Researcher: The target is a DUF952 domain-containing protein from cyanobacteria, possibly just one domain of it, and the binder is an antibody Fv.

Target sequence: MLFHIVESTNWAAAKERGMYEPDSLAAEGFIHLSKEQQVSGTVERFYKGRSDLVILEIDPKLLQASLCYDQVPGHGVFPHLYGPLNLEAVVRVWTIDSFFDSLNQHK

Starting Fv: VH: QVQLQQSGAELVKPGASVKLSCKASGYTFTGYAINWVRQRPEQGLEWIGWIAPDDGFTQYNEKFKGKATLTTDTSSSTAYMQLSRLTSEDSAVYFCARLPVLGEDDYWGQGTLVTVSA VL: DIVMTQSPATLSVTPGDRVSLSCRASQSVINRLHWYQQKSHESPRLLIKYASTLDSGIPSRFSGSGSGSDFTLSINSVEPEDVGVYYCQNTKGSEGTFGAGTKLELK

Where does the antibody sit?

Modeller: Mainly on the strands and loop running from Cys68 to Val77, flanked by Lys35, Gln37, Gln38 and Tyr82. Target residues have no prefix, H: and L: mark the heavy and light chains, and numbering is sequential along each. All the structures and outcomes are model predictions, untested by experiment.

Researcher: We begin with H:Phe57Pro and H:Leu99Asp. H:Phe57, in CDR-H2, rests against Lys35 and Tyr69, while H:Leu99, in CDR-H3, contacts Gln71 and hydrogen-bonds to it through its backbone.

Modeller: Predicted affinity is much lower, and no reliable pose emerges. Proline may distort the loop, or aspartate may bury a charge.

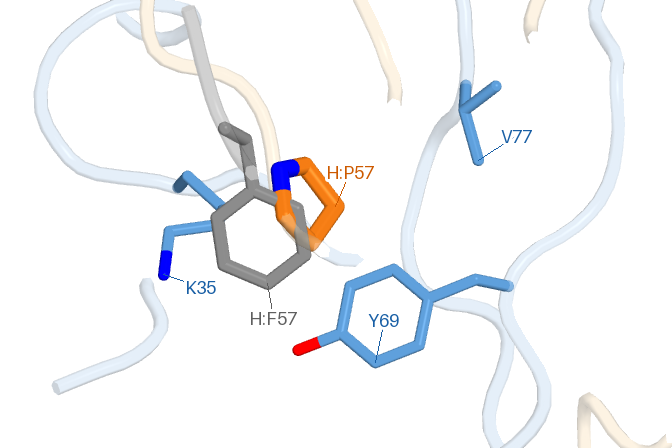
H:Phe57Pro beside Lys35, Tyr69 and Val77, with the old side chain gray, the new one orange and target residues blue. Throughout, dashed lines are the polar contacts of just the one model drawn; the discussion ignores those that don't recur across predictions.

Researcher: What about L:Lys92Phe? That CDR-L3 lysine only grazes Ser66 and Cys68.

Modeller: Predicted affinity is higher, so this becomes the working design. The ring packs against both residues, probably covering that uncharged patch better than a flexible, charged side chain.

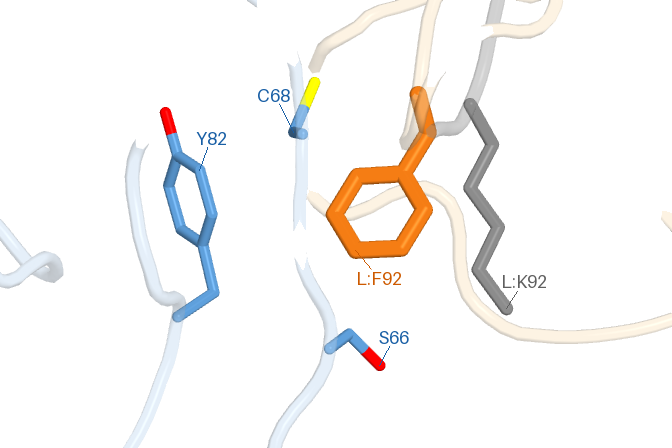
L:Lys92Phe with Ser66, Cys68 and Tyr82.

Researcher: Next come H:Phe57Tyr, at the contact with Lys35 and Tyr69, and L:Ser94Lys, where serine brushes Tyr69.

Modeller: They give lower predicted affinity. H:Tyr57 keeps Lys35 but loses Tyr69, which L:Lys94 now lies against. That trade may be unfavorable, though either substitution could be responsible.

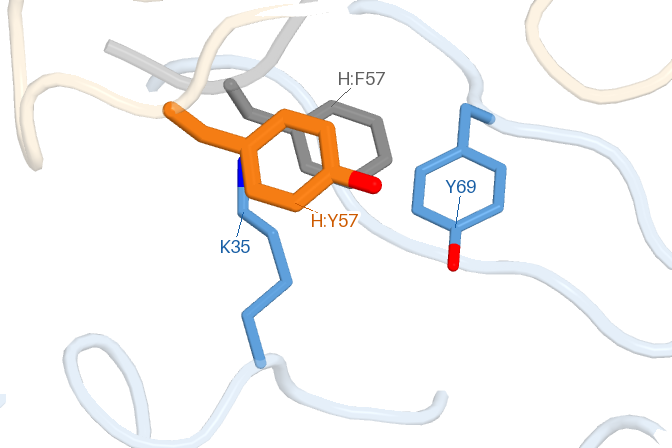
H:Phe57Tyr with Lys35 and Tyr69.

Researcher: And H:Tyr32Phe with L:Gly93Lys? The CDR-H1 tyrosine covers Gln71, Pro73 and Gly74 and hydrogen-bonds to the Gly74 backbone. The glycine makes a backbone hydrogen bond with Tyr69.

Modeller: Here predicted affinity is far lower. H:Phe32 retains only its packing on Pro73 and Gly74, and L:Lys93 leans on Cys68. Both positions lose their hydrogen bonds, a plausible cost despite new ones forming nearby.

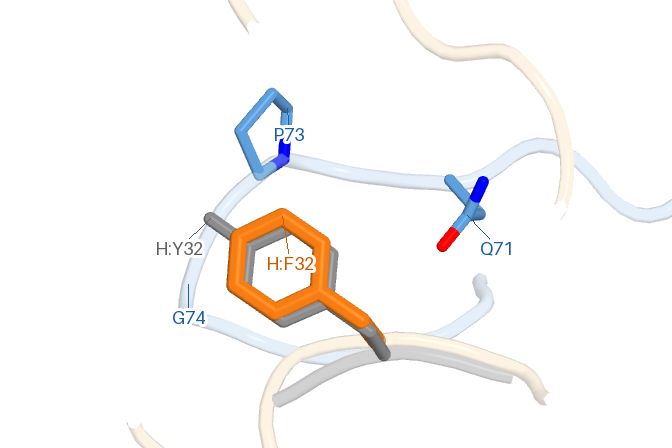
H:Tyr32Phe with Gln71, Pro73 and Gly74.

Researcher: How does L:Thr91Asp fare? The threonine hardly reaches Cys68.

Modeller: Predicted affinity comes out lower. The aspartate has no stable target contact, and the backbone bonds from H:Gly31 to Gln71 and L:Gly93 to Tyr69 disappear, suggesting an indirect shift in the loops.

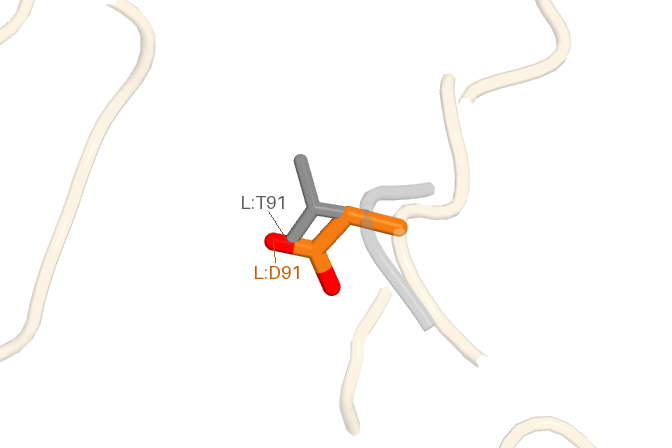
L:Thr91Asp, with no target residue near enough to draw.

Researcher: Now L:Gly93Met and L:Ser94Tyr, replacing the glycine bonded to Tyr69 and the serine that skims it.

Modeller: Much lower predicted affinity, without a dependable pose. Two bulky side chains may not fit where CDR-L3 approaches the target strand.

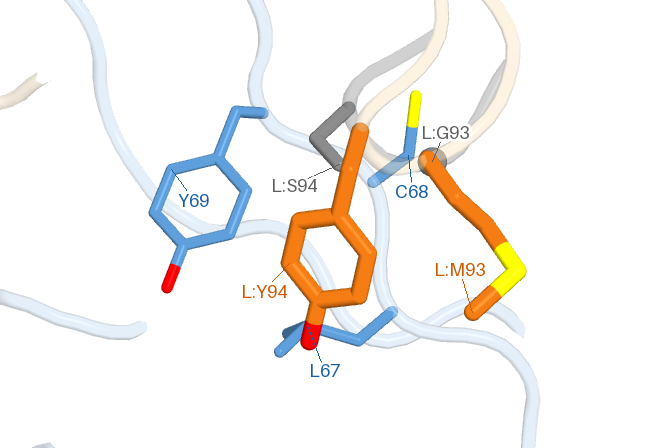
L:Gly93Met and L:Ser94Tyr with Leu67, Cys68 and Tyr69.

Researcher: This round pairs H:Tyr32Ala with L:Thr91Ile. The tyrosine spans Gln71, Pro73 and Gly74, and the threonine is just within reach of Cys68.

Modeller: Predicted affinity is far lower, and the complex cannot be placed with confidence. Removing the ring's broad contact is a likely cause, although the isoleucine may contribute.

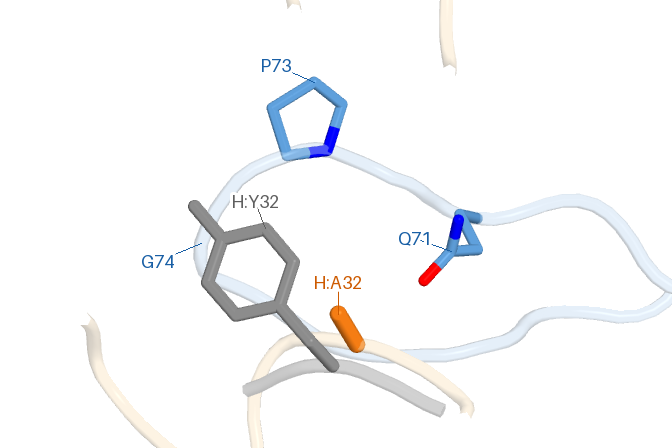
H:Tyr32Ala with Gln71, Pro73 and Gly74.

Researcher: What does H:Leu102Lys do? This CDR-H3 leucine has only a glancing contact with Pro73.

Modeller: It leaves predicted affinity about unchanged, and leucine stays. Lysine is equally distant from Pro73, so the position probably has room for a charge at the interface edge.

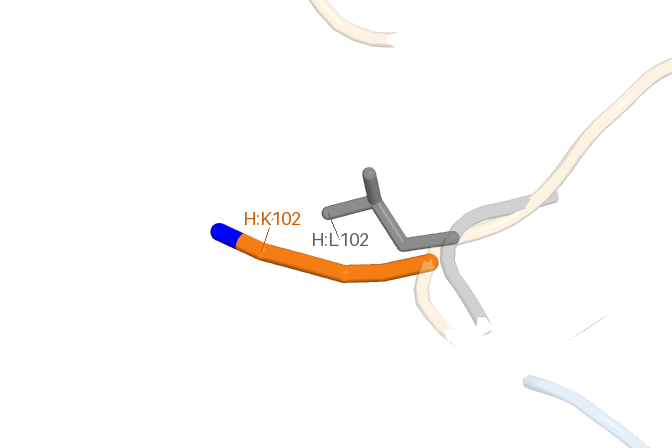
H:Leu102Lys, with no target residue close enough to show.

Researcher: Then H:Phe57Met together with L:Thr91Asp. The phenylalanine sits on Lys35 and Tyr69, and the threonine grazes Cys68.

Modeller: Predicted affinity is higher, and both enter the working design. H:Met57 packs on Tyr69 alone, while L:Asp91 makes no lasting contact. H:Asp55 gains a hydrogen bond to Gln37, and L:Ser94 takes over from L:Gly93 in bonding to the Tyr69 backbone. Since the aspartate alone was unfavorable, methionine probably drives the gain, perhaps because its flexibility lets neighbors settle.

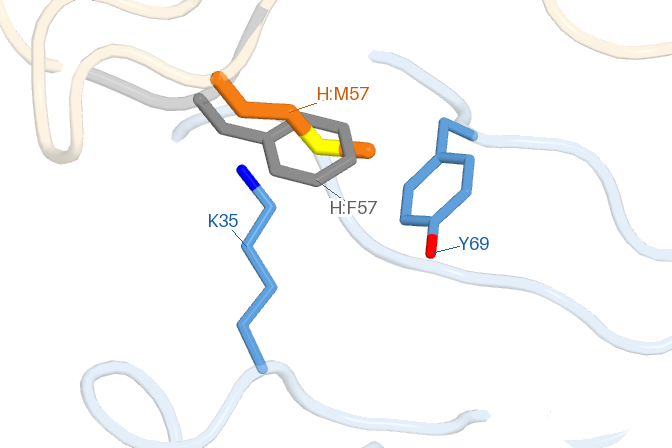
H:Phe57Met with Lys35 and Tyr69.

Researcher: Consider H:Tyr32His and H:Asp54Gly. The tyrosine holds Gln71, Pro73 and Gly74, and the aspartate lightly touches Lys35, Gln38, His75 and Gly76.

Modeller: The pair makes predicted affinity much lower and yields no trustworthy pose. Histidine may be too short to replace tyrosine, and glycine may loosen CDR-H2.

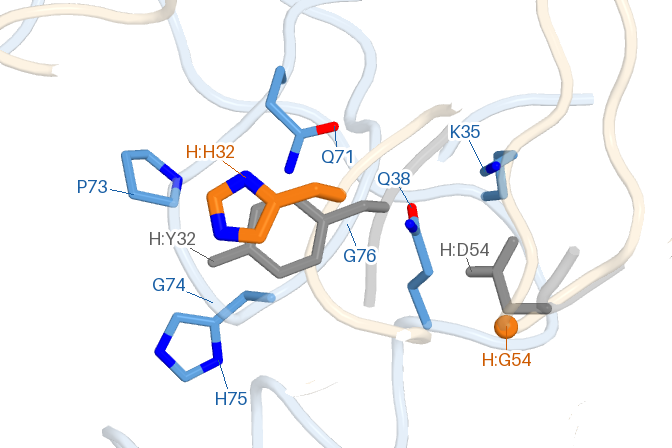
H:Tyr32His and H:Asp54Gly with Lys35, Gln38, Gln71 and the stretch from Pro73 to Gly76.

Researcher: And H:Ala52Phe, where alanine sits against Val77?

Modeller: Predicted affinity ends up far lower. The ring reaches Gly76 as well as Val77, but H:Gly31 loses its bonds to Gln71 and Gly76, and H:Tyr32 slips off Gln71. The bulk seems to push CDR-H1 out of place.

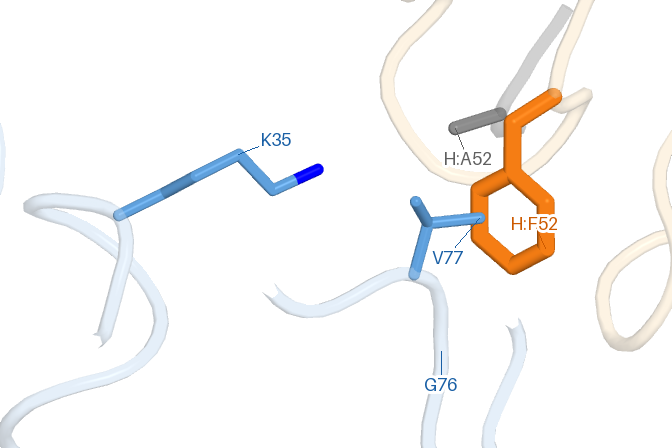
H:Ala52Phe with Lys35, Gly76 and Val77.

Researcher: Next are H:Thr30Gln and L:Arg32Asn. The threonine skims Gly76, while the CDR-L1 arginine forms a salt bridge with Asp70 and a hydrogen bond with Tyr82.

Modeller: Predicted affinity is much lower, with no convincing pose. Asparagine lacks arginine's charge and reach, which could explain it, but the glutamine's effect cannot be separated out.

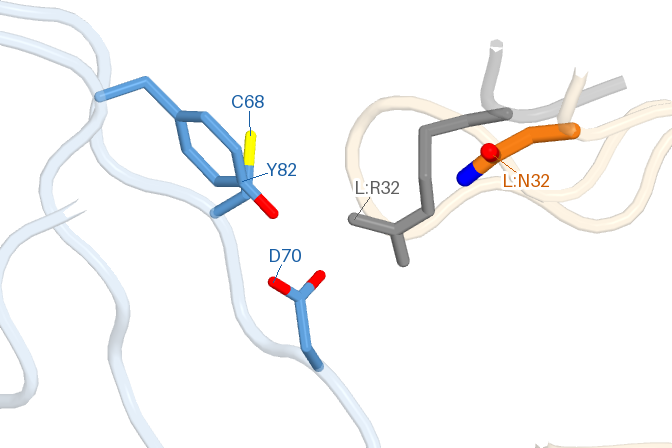
L:Arg32Asn with Cys68, Asp70 and Tyr82.

Researcher: What about L:Ser94Glu alone? The serine now hydrogen-bonds to the Tyr69 backbone.

Modeller: That gives far lower predicted affinity. Glutamate packs against Tyr69 but loses the bond. A short hydroxyl side chain apparently suits this spot better than a long, charged one.

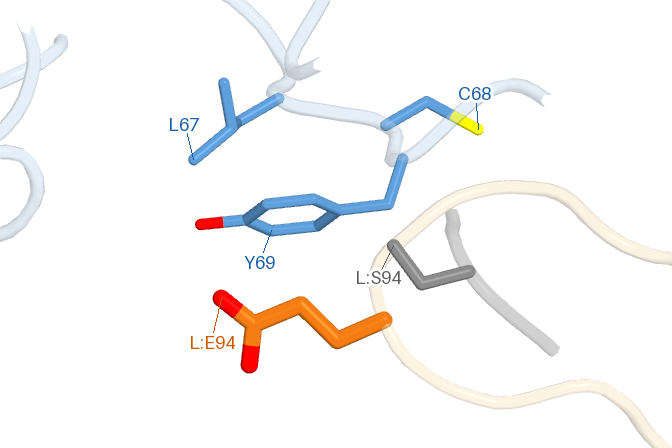
L:Ser94Glu with Leu67, Cys68 and Tyr69.

Researcher: Now H:Trp50Met and H:Asp55Tyr. The tryptophan lies across Tyr69 and Val77, and the aspartate has a salt bridge to Lys35 and a hydrogen bond to Gln37.

Modeller: Predicted affinity is lower. H:Met50 keeps only Val77, and H:Tyr55 rests on Gln37 and Gln38. That packing seemingly fails to repay the lost polar bonds and Tyr69 contact.

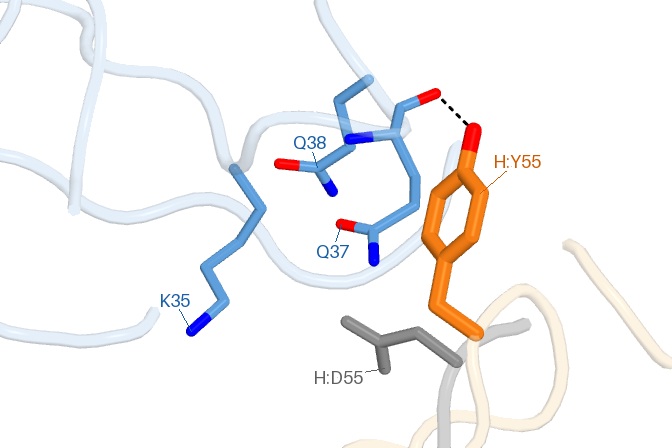
H:Asp55Tyr with Lys35, Gln37 and Gln38.

Researcher: How about H:Met57Phe with H:Leu102Phe? The methionine contacts Tyr69, and the leucine brushes Pro73.

Modeller: Together they leave predicted affinity much lower. Each ring keeps its predecessor's contact, while H:Gly31 loses its bond to Gln71. This fits a preference for methionine at H:57, but the contacts hardly explain so large a drop.

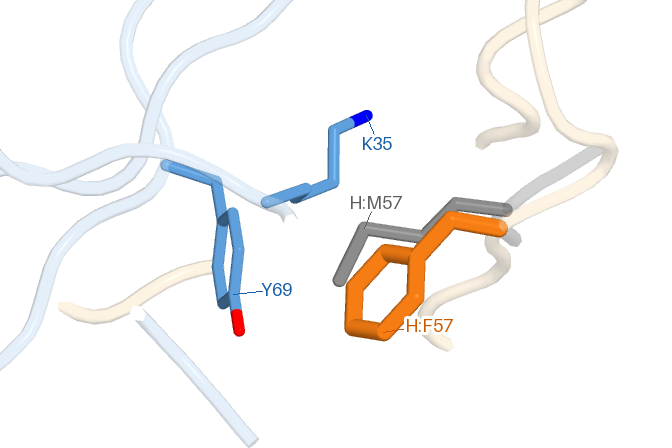
H:Met57Phe with Lys35 and Tyr69.

Researcher: In CDR-L1 we have L:Val29Ile and L:Ile30Leu. The valine has no steady partner on the target, and the isoleucine packs against Tyr82.

Modeller: Higher predicted affinity, so the working design takes both. L:Ile29 still makes no stable contact, and L:Leu30 only grazes Tyr82. The contacts don't account for the gain, which might come from better packing within the loop.

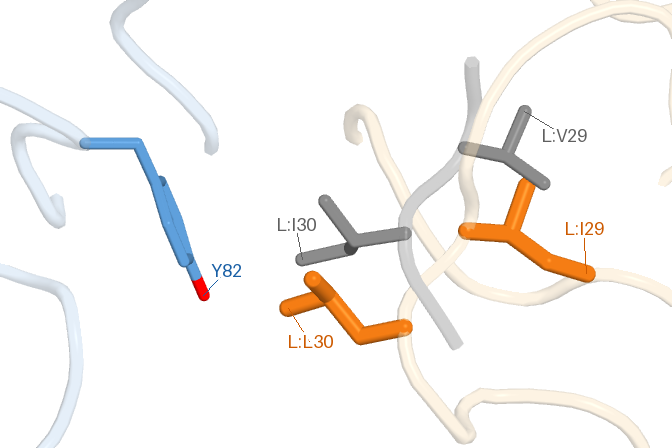
L:Ile30Leu and L:Val29Ile with Tyr82.

Researcher: Then H:Tyr32Leu and H:Asp54Glu. The tyrosine lies along Gln71, Pro73 and Gly74, and the aspartate loosely borders Lys35, Gln38, His75 and Gly76.

Modeller: Predicted affinity is far lower. H:Glu54 packs on Gly76 and bonds to the Val77 backbone, but H:Leu32 keeps only Gln71, and H:Gly31 loses both its bonds. A weaker CDR-H1 grip probably outweighs the additions.

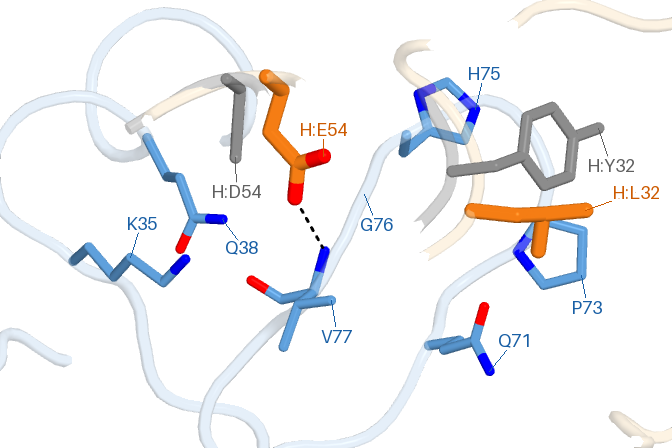
H:Tyr32Leu and H:Asp54Glu with Lys35, Gln38, Gln71, Pro73, His75, Gly76 and Val77.

Researcher: And H:Val101Met with L:Leu30Tyr? The valine sits against Gln71 and Pro73, and the leucine is at the edge of Tyr82.

Modeller: These give lower predicted affinity. H:Met101 keeps the same partners and L:Tyr30 packs on Tyr82, so the contacts offer no clear reason.

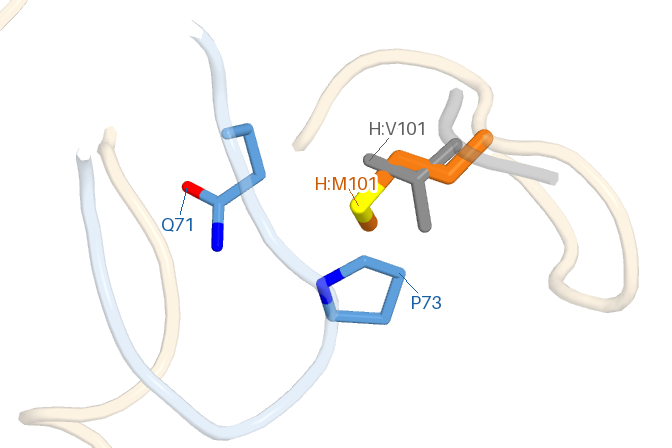
H:Val101Met with Gln71 and Pro73.

Researcher: Which design comes out best overall?

Modeller: The one carrying H:Phe57Met, L:Val29Ile, L:Ile30Leu, L:Thr91Asp and L:Lys92Phe. Its predicted affinity is much higher than the starting antibody's, and its interface is modelled with moderate confidence.

Final Fv: VH: QVQLQQSGAELVKPGASVKLSCKASGYTFTGYAINWVRQRPEQGLEWIGWIAPDDGMTQYNEKFKGKATLTTDTSSSTAYMQLSRLTSEDSAVYFCARLPVLGEDDYWGQGTLVTVSA VL: DIVMTQSPATLSVTPGDRVSLSCRASQSILNRLHWYQQKSHESPRLLIKYASTLDSGIPSRFSGSGSGSDFTLSINSVEPEDVGVYYCQNDFGSEGTFGAGTKLELK

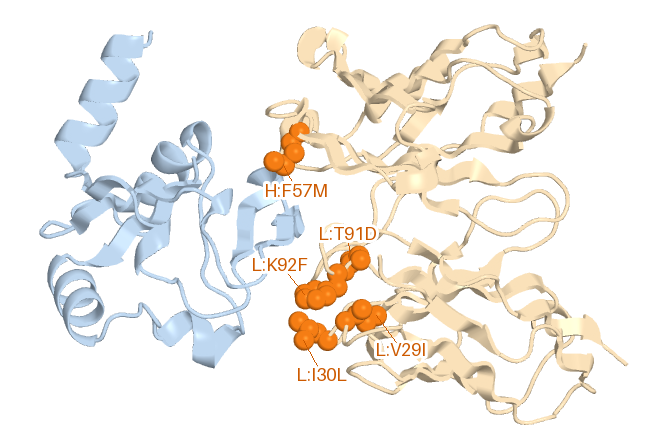
The final complex, with the target pale blue, the binder pale orange and side chains that differ from the start as orange spheres.

Researcher: So what does this target want from a binder?

Modeller: The predictions favor a close fit along its strands and loop. H:Gly31 and H:Ala33 supply backbone hydrogen bonds to Gln71, with H:Gly31 also reaching Gly76. H:Tyr32 offers a ring for Pro73 and a hydrogen bond to Gly74. Every replacement there did far worse, though always alongside another substitution.

Nonpolar contacts come from large H:Trp50 and flexible H:Met57 on Tyr69, small H:Ala52 on Val77, and H:Val101 on Gln71 and Pro73. The models also prefer aromatic L:Phe92, which ends up against Tyr82, and a short hydroxyl at L:Ser94 for the Tyr69 backbone. Complementary charges flank these, with H:Asp55 meeting Lys35 and L:Arg32 meeting Asp70.

The predictions argue against bulk at H:52, long side chains at L:93 and L:94, and giving up either salt bridge. Extra packing tends not to pay when it costs existing hydrogen bonds.